User: The target is an Imm-5-like domain-containing protein from Streptomyces: MLGRPAVDAVHPRWLRQRHHAVRTDTTDQLDRKVTPPAANGQRVQGRSSTACLRVRCPRSSVSSTPATICNLSPPSRPKLPCLLAVHAMVEDGLMAGDESEIALSKQDLREITAFAAACAEVVLAVFEADQPDDSRPRDAIGAAWEFARGGERGKYLRDTAWQALKAAKSADTAAAREAARAAMSAAGAAYLHPLAKATQVKHILGAGAHAARAAELVAGHSPDVGAEHVERAVHRATPVVVEVLKRFPAAPDGGGRVGELIRMLDADIRSLTLPK
The starting minibinder is: MSRLERIYLSFAERLANAEDPERVVREILRELERELARLDDDGDGDSEQEMALIKFFLQDALDSEDSRSFDRQEIVALLRDAAIFVARAASDS

Predicted starting complex, target first:
């Protein structure tokens, strides 16, 4: 078998530790510390709010609070946000006091990114069956996991998200395109911006929605398969994911079927019961 | 040439020729925010997702604390790639 340098070069170190990156959504031992979210303001826009029940992980456990919080804002107190961030807020008509900056620590971002990466992994095989020589979606998911596990948000992570988008554009089937977009969304989740805008919800939930859509397409456009994948993703949500999501407005209208899947995820995750 | 292709090429040209590239990137970010709202209203989720990713990269380039310096040519290339993707999608329709 002739080794291809490109194939070997695209197997990053996280792939060698693929004990959890390639597996389906099997239970993670760390989730023993996850507490199912409590109800809250689910009740989304006339959608059913009766789904607020305690969709618990079978092994819910006390949420870890956290330790070292890396703020994305400048160090020390919030006297003065980063000058660039202040300019962006003011020039966009978003006064810091008007929409208020969302509290969003680096640990929050790592948890969101882990959630998105786990969702995207579910359908990575759909892309790889279509494009067996294209590792870009796998690389994006791997880079997302590196950040989630303590790595830094840098040029490589950004570049893998962009390359996963290019992979989606090159895929031959709609299902593979959606799987690659899930991988893109997983890497992009690390860049969730702390502004109170509904469009930010797409960055939390996009990987799950695209993964559910990929699964629907494999199953011949079965909405029941999509709903099943949404339910599994909801069961992956940790208390941190629920709490972060609640800091943002509800998911926006529109967006076709992926938009519907985002709104389903949004409603169900917000409805999870958290311990007091 | 589609509206989105024109927009991305215009951004790339303005940045490539800018006397103050960081100011032009901030102007582009404001325009991207308005275009994202328009794409959301139109229900063009693929284009919205792509533009949102571009916006994140530009924000990261301006806000980086790790000395990863602003690279005008990299951002120009990114914007030109975006225009190509939009043009290709239009041809495939």
């Amino acid at each position: 078998m002739l080794g291809r340098p490109a194939v070997d070069a695209v197997h990053p170190r996280w792939l060698r530790q693929r004990h959890h990156a390639v597996r389906t959504d099997t239970t993670d031992q760390l989730d023993r510390k996850v507490t199912p979210p409590a109800a809250n303001g689910q009740r989304v826009q006339g959608r059913s709010s009766t789904a607020c029940l305690r969709v618990r992980c079978p092994r819910s456990s006390v949420s870890s609070t956290p330790a070292t919080i890396c703020n994305l804002s400048p160090p020390s107190r919030p006297k003065l946000p980063c000058l660039l961030a202040v300019h962006a807020m003011v020039e966009d008509g978003l006064m810091a006091g008007d929409e208020s900056e969302i509290a969003l620590s680096k640990q929050d971002l790592r948890e969101i990114t882990a959630f998105a990466a786990a969702c995207a992994e579910v359908v990575l095989a759909v892309f790889e069956a279509d494009q067996p020589d294209d590792s870009r979606p796998r690389d994006a998911i791997g880079a997302a996991w590196e950040f989630a596990r303590g790595g830094e948000r840098g040029k490589y992570l950004r570049d893998t998200a962009w390359q996963a988008l290019k992979a989606a554009k090159s895929a031959d089937t709609a299902a593979a395109r959606e799987a690659a977009r899930a991988a893109m969304s997983a890497a992009g989740a690390a860049y969730l911006h702390p502004l109170a805008k509904a469009t930010q919800v797409k960055h939390i939930l996009g990987a799950g929605a695209h993964a559910a859509r990929a699964a629907e397409l494999v199953a011949g456009h079965s909405p029941d398969v999509g709903a099943e994948h949404v339910e599994r993703a909801v069961h992956r949500a940790t208390p941190v994911v629920v709490e972060v999501l609640k800091r943002f407005p509800a998911a926006p209208d529109g967006g076709g079927r992926v938009g519907e899947l985002i709104r389903m995820l949004d409603a169900d995750i917000r409805s999870l019961t958290l311990p007091k | 040439m589609s509206r989105l292709e024109r927009i991305y090429l215009s951004f790339a040209e303005r940045l490539a020729n800018a006397e103050d590239p960081e100011r032009v990137v901030r102007e582009i970010l404001r325009e991207l925010e308005r275009e994202l709202a328009r794409l959301d209203d139109d229900g063009d989720g693929d284009s919205e997702q792509e533009m949102a990713l571009i916006k994140f990269f530009l924000q990261d380039a301006l806000d980086s604390e790790d000395s990863r310096s602003f690279d005008r040519q990299e951002i120009v290339a990114l914007l030109r790639d975006a225009a190509i993707f939009v043009a290709r999608a239009a041809s495939d329709s």
Where do they meet?

Reply: Binder helices 3 and 4 cover a site where target W162, M184 and Y191 offer hydrophobic surface and target R158, K166, K169, R181 and K202 supply positive charge. All structures and binding effects here are computed, not measured.

User: Does E33→D + E48→F + E65→V send predicted binding up, down or nowhere?

Reply: Down. Binder E33 and E48 form salt bridges with target K197 and K202 respectively, while E65 has no steady partner. The variant cannot be placed reliably. Lost charge pairing may be responsible, but no single replacement can be blamed.

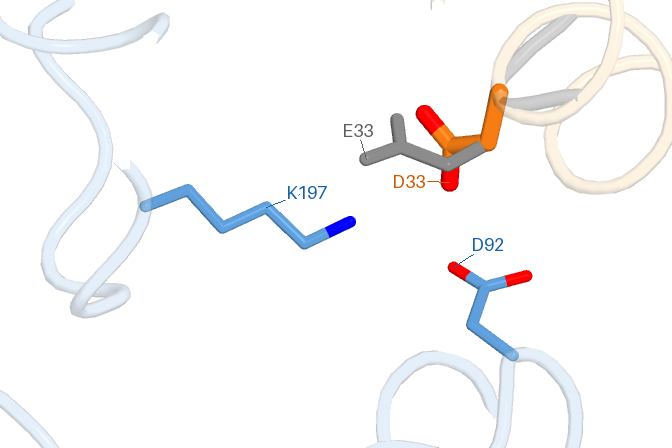
E33→D overlaid on the earlier pose, with the old side chain gray, the new one orange, and target D92 and K197 blue. In every panel, a dashed line is a polar contact in that particular model; only those that persist from model to model count as bonds in the text.

User: What consequence does D40→Q have?

Reply: Predicted binding is about unchanged. This helix 2 residue trades a salt bridge with target K202 for glancing contact with target T199 and P252, so the bridge seems dispensable. The starting design remains the current lead.

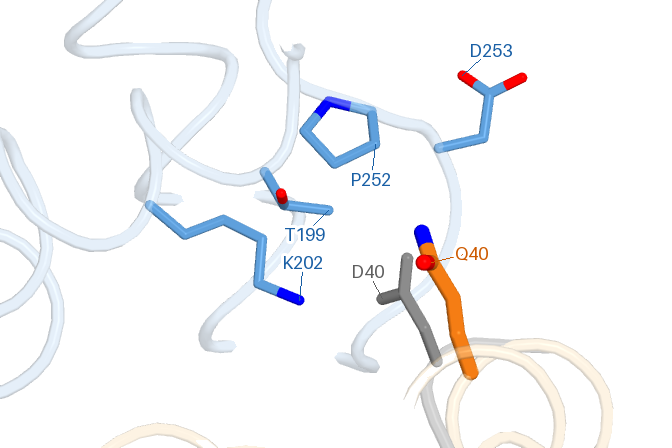
D40→Q with target T199, K202 and P252.

User: Does E50→Q + D63→E + R68→A reduce or increase binding?

Reply: It is predicted to reduce it. In the current lead, E50 pairs with target K169 and R181, D63 rests against target L84, and binder R68 has no stable contact. Neutralizing E50 may be costly, but the replacements come together and yield no trustworthy pose.

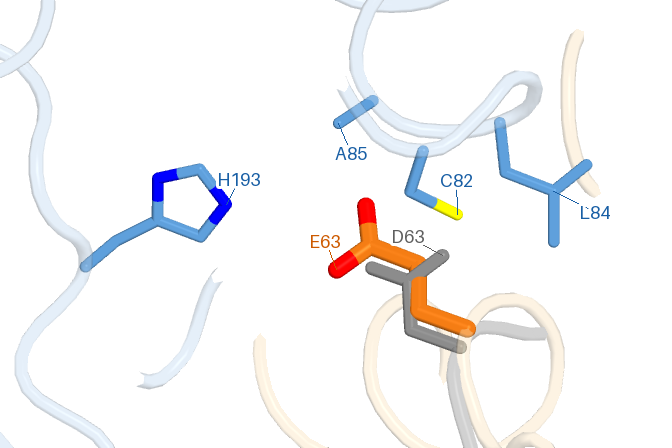
D63→E overlaid on the earlier pose, with target L84 and H193.

User: Up, down or flat: expected binding after F56→Q?

Reply: Up, making this the current lead. On helix 3, glutamine keeps phenylalanine's packing against target Y191 and H203 and adds hydrogen bonds to H203 and the backbone of target G188 and Y191. This spot appears to reward polar groups.

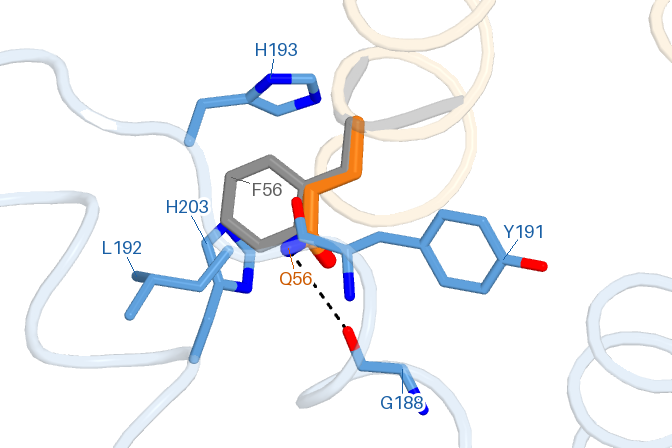
F56→Q with target G188, Y191 and H203.

User: How does A82→D fare against the current lead?

Reply: It is predicted to fare worse. The helix 4 alanine sits against target W162, whereas aspartate finds no lasting contact and the binder docks differently. A charge probably suits that ring poorly.

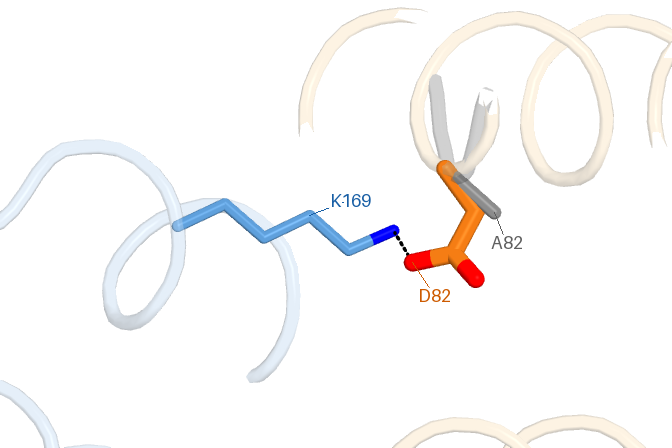
A82→D with target K169.

User: Which way, if any, does L78→N move predicted binding?

Reply: Far down. This helix 4 leucine also lies against target W162, which asparagine only grazes from a different pose. Hydrophobic cover for the tryptophan seems important.

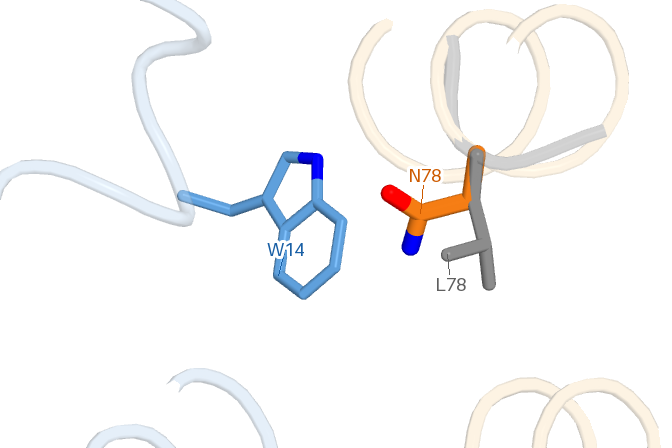
L78→N with target W14.

User: What does Q49→E do to binding?

Reply: Modelled binding strengthens, and the replacement is kept. This helix 3 position still contacts target M184 and H210 and loses a hydrogen bond to target S185, while its hydrogen bond to target R181 becomes a salt bridge. That charge pairing likely explains the gain.

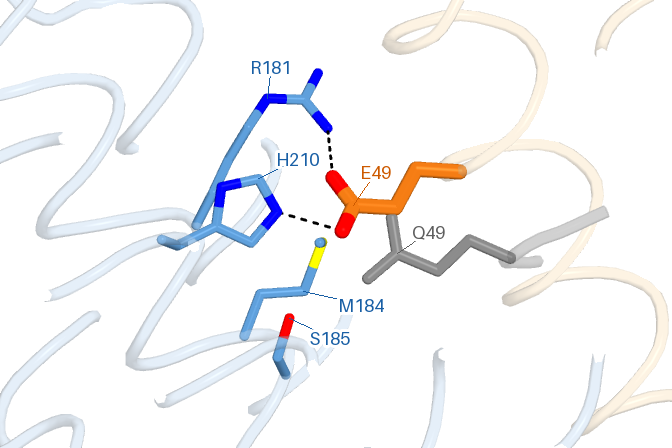
Q49→E with target R181, M184, S185 and H210.

User: Does F85→K weaken or strengthen binding?

Reply: It greatly weakens predicted binding. The helix 4 phenylalanine spans target L165, K166 and K169, but lysine retains only K166. Lost packing and repulsion between lysines are plausible causes.

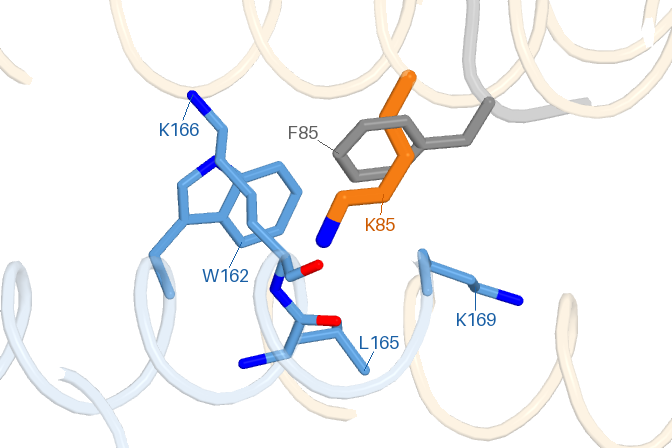
F85→K with target L165, K166 and K169.

User: Up, down or flat: computed binding after F57→K?

Reply: Flat, so F57 stays. On helix 3 it lies against target R158 and Y191. In a different pose, lysine contacts target R158 and W162 and forms a salt bridge with target D159, perhaps offsetting the lost ring.

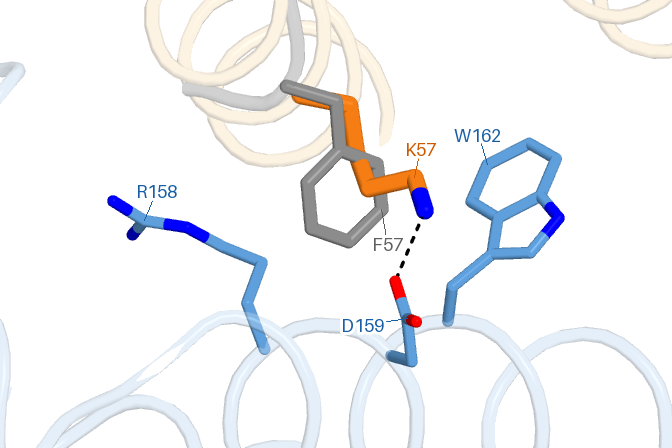
F57→K with target R158, D159 and W162.

User: How does Q56→T compare with the current lead?

Reply: It does worse in the prediction. Threonine still touches target Y191 and H203 and hydrogen-bonds to the latter, but lacks glutamine's bond to the Y191 backbone. It may be too short to reach.

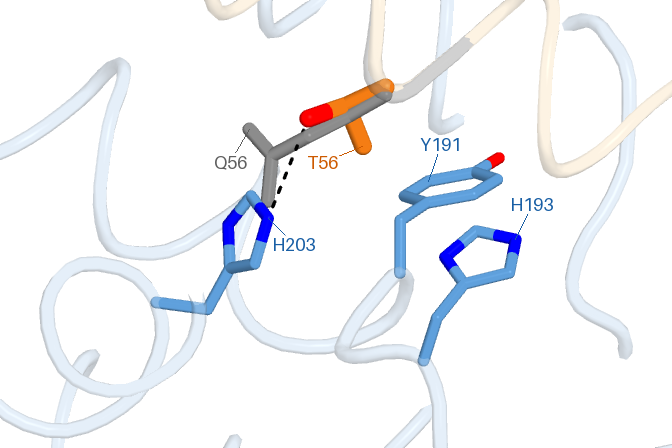
Q56→T with target Y191, H193 and H203.

User: Does expected binding rise, fall or hold with Q59→L + D60→Q + F85→H?

Reply: It rises, and all three are carried forward. On helix 3, L59 maintains contact with target H193, while Q60 exchanges a salt bridge with target R153 for hydrogen bonds to its backbone and to target R158. Binder H85 keeps a ring against target K166 and K169, touching target W162 instead of L165. Their individual contributions cannot be separated here.

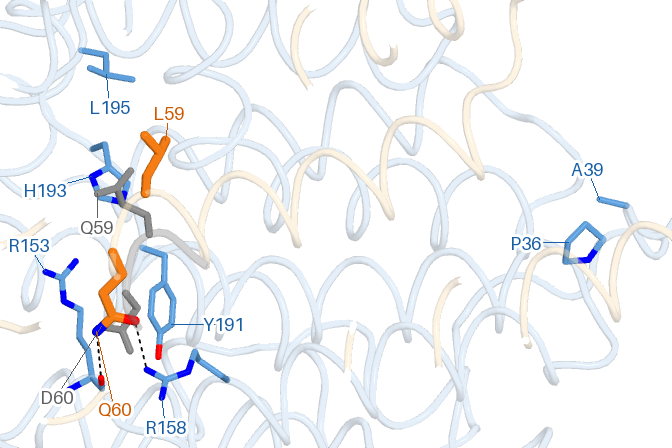
Q59→L + D60→Q with target R153, R158 and H193.

User: What is the consequence of A82→R?

Reply: Predicted binding becomes much weaker. Arginine only brushes target W162, where alanine fits closely, and binder D81 loses its hydrogen bond to that ring. Together with the aspartate variant, this suggests a need for something small and uncharged.

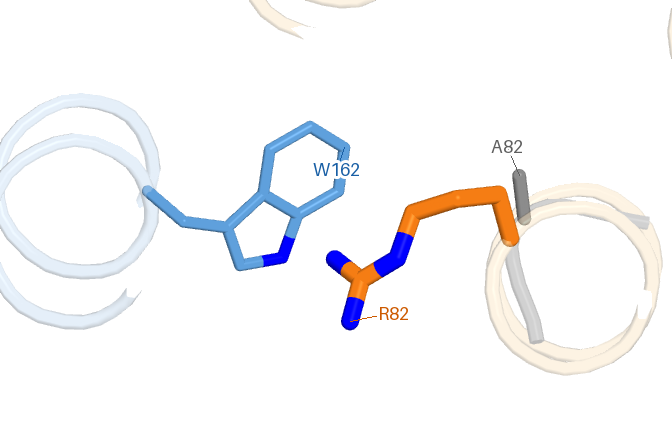
A82→R with target W162.

User: Does R26→L lower or raise binding?

Reply: It is expected to lower it. The helix 2 arginine skims target L94, while leucine settles against target A85. As the pose shifts, binder Q60 loses its bond to the target R153 backbone, but binder R30 gains a salt bridge with target D92. These mixed changes give no clear explanation.

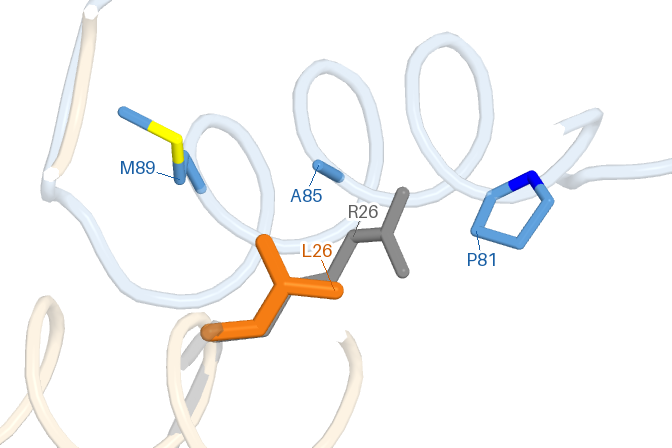
R26→L with target P81, A85 and M89.

User: Up, down or flat: modelled binding after Q56→N?

Reply: Flat, and Q56 stays. Asparagine preserves the hydrogen bonds to target Q200 and the target Y191 backbone. Given the phenylalanine and threonine results, the amide appears to be what matters.

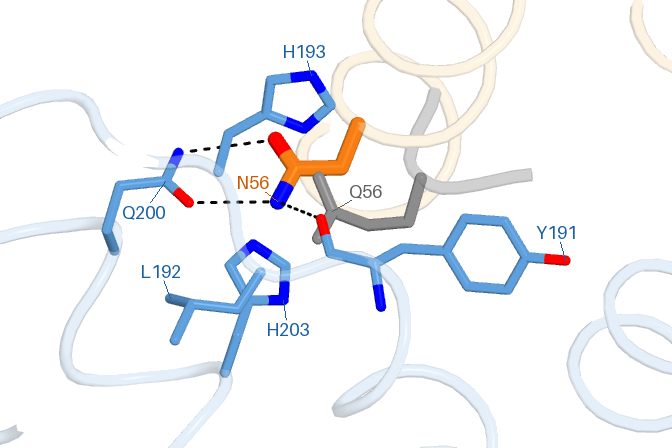
Q56→N with target Y191, Q200 and H203.

User: How does L59→T fare beside the current lead?

Reply: Worse, by prediction. Both residues touch target H193, but with threonine, binder Q56 and Q60 lose hydrogen bonds to target Q200 and R153 respectively. Leucine's longer side chain may help seat the helix.

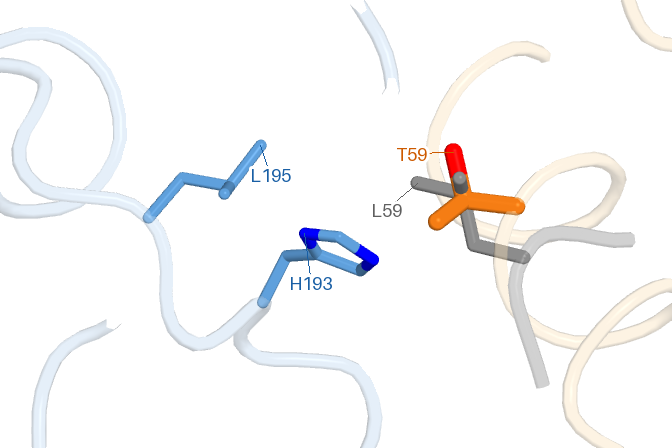
L59→T with target H193 and L195.

User: Is predicted binding up, down or flat with F70→M?

Reply: Up, giving a new current lead. The loop phenylalanine hardly reaches target R158, whereas methionine packs against it, perhaps because it is more flexible. The gain comes despite binder E74 losing its salt bridge with that arginine.

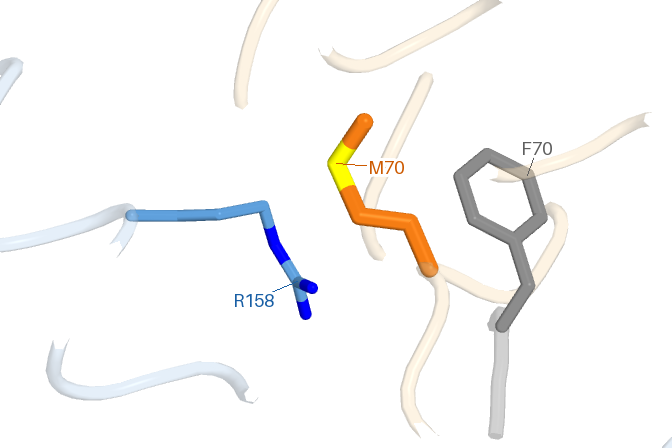
F70→M with target R158.

User: What effect does A52→Y + E74→Y + D81→Y have?

Reply: Computed binding becomes far weaker. Beforehand, binder A52 lightly touches target H203, binder E74 grazes target K155 and R158, and binder D81 bonds with target W162 and K166. Crowding or the loss of D81's bonds could be responsible, but the variant has no reliable pose to settle it.

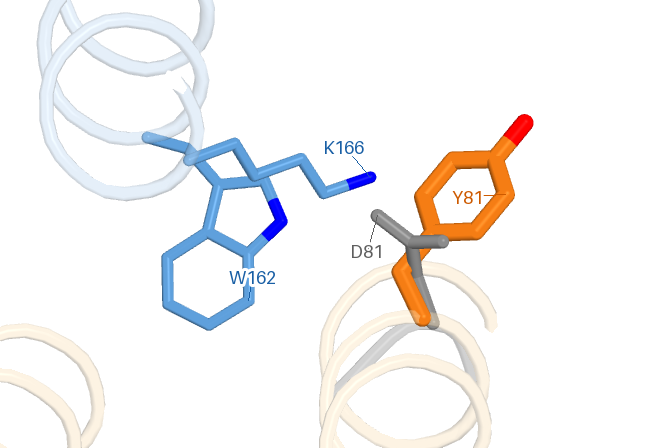
D81→Y overlaid on the earlier pose, with target W162 and K166.

User: Which design is best overall?

Reply: The one carrying Q49→E + F56→Q + Q59→L + D60→Q + F70→M + F85→H, which has a confidently modelled interface and is predicted to bind far better than the start.
Its sequence is: MSRLERIYLSFAERLANAEDPERVVREILRELERELARLDDDGDGDSEEEMALIKQFLLQALDSEDSRSMDRQEIVALLRDAAIHVARAASDS

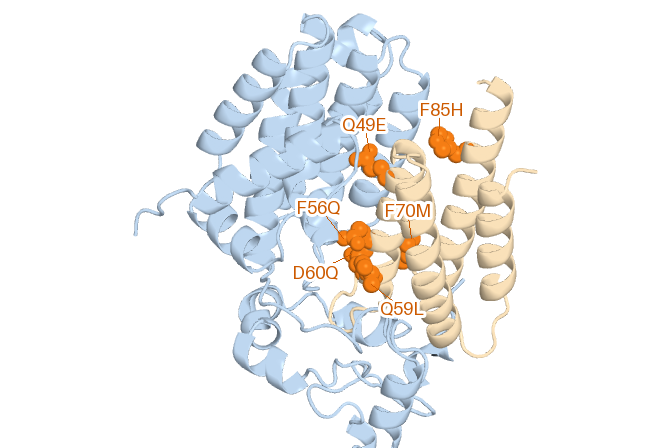
The final complex, with the target pale blue, the binder pale orange and the replaced side chains as orange spheres.

User: What does this target want from a binder?

Reply: The predictions favor hydrophobic cover for target W162, supplied by binder L53, I54, L78 and a small A82. They favor acidic side chains facing target R181, as at binder positions 46, 49 and 50, with the clearest evidence at 49.

Further along the binder, they prefer an amide at 56 for the target Y191 backbone, leucine over threonine at 59 beside target H193, methionine at 70 against target R158, and a ring at 85 across target K166 and K169. Binder Q60 adds hydrogen bonds, though its benefit is not isolated.

They argue against charged residues at binder position 82, asparagine at 78, lysine at 85 and leucine at 26, and against the combined replacements that remove the acids at 48, 50 or 81.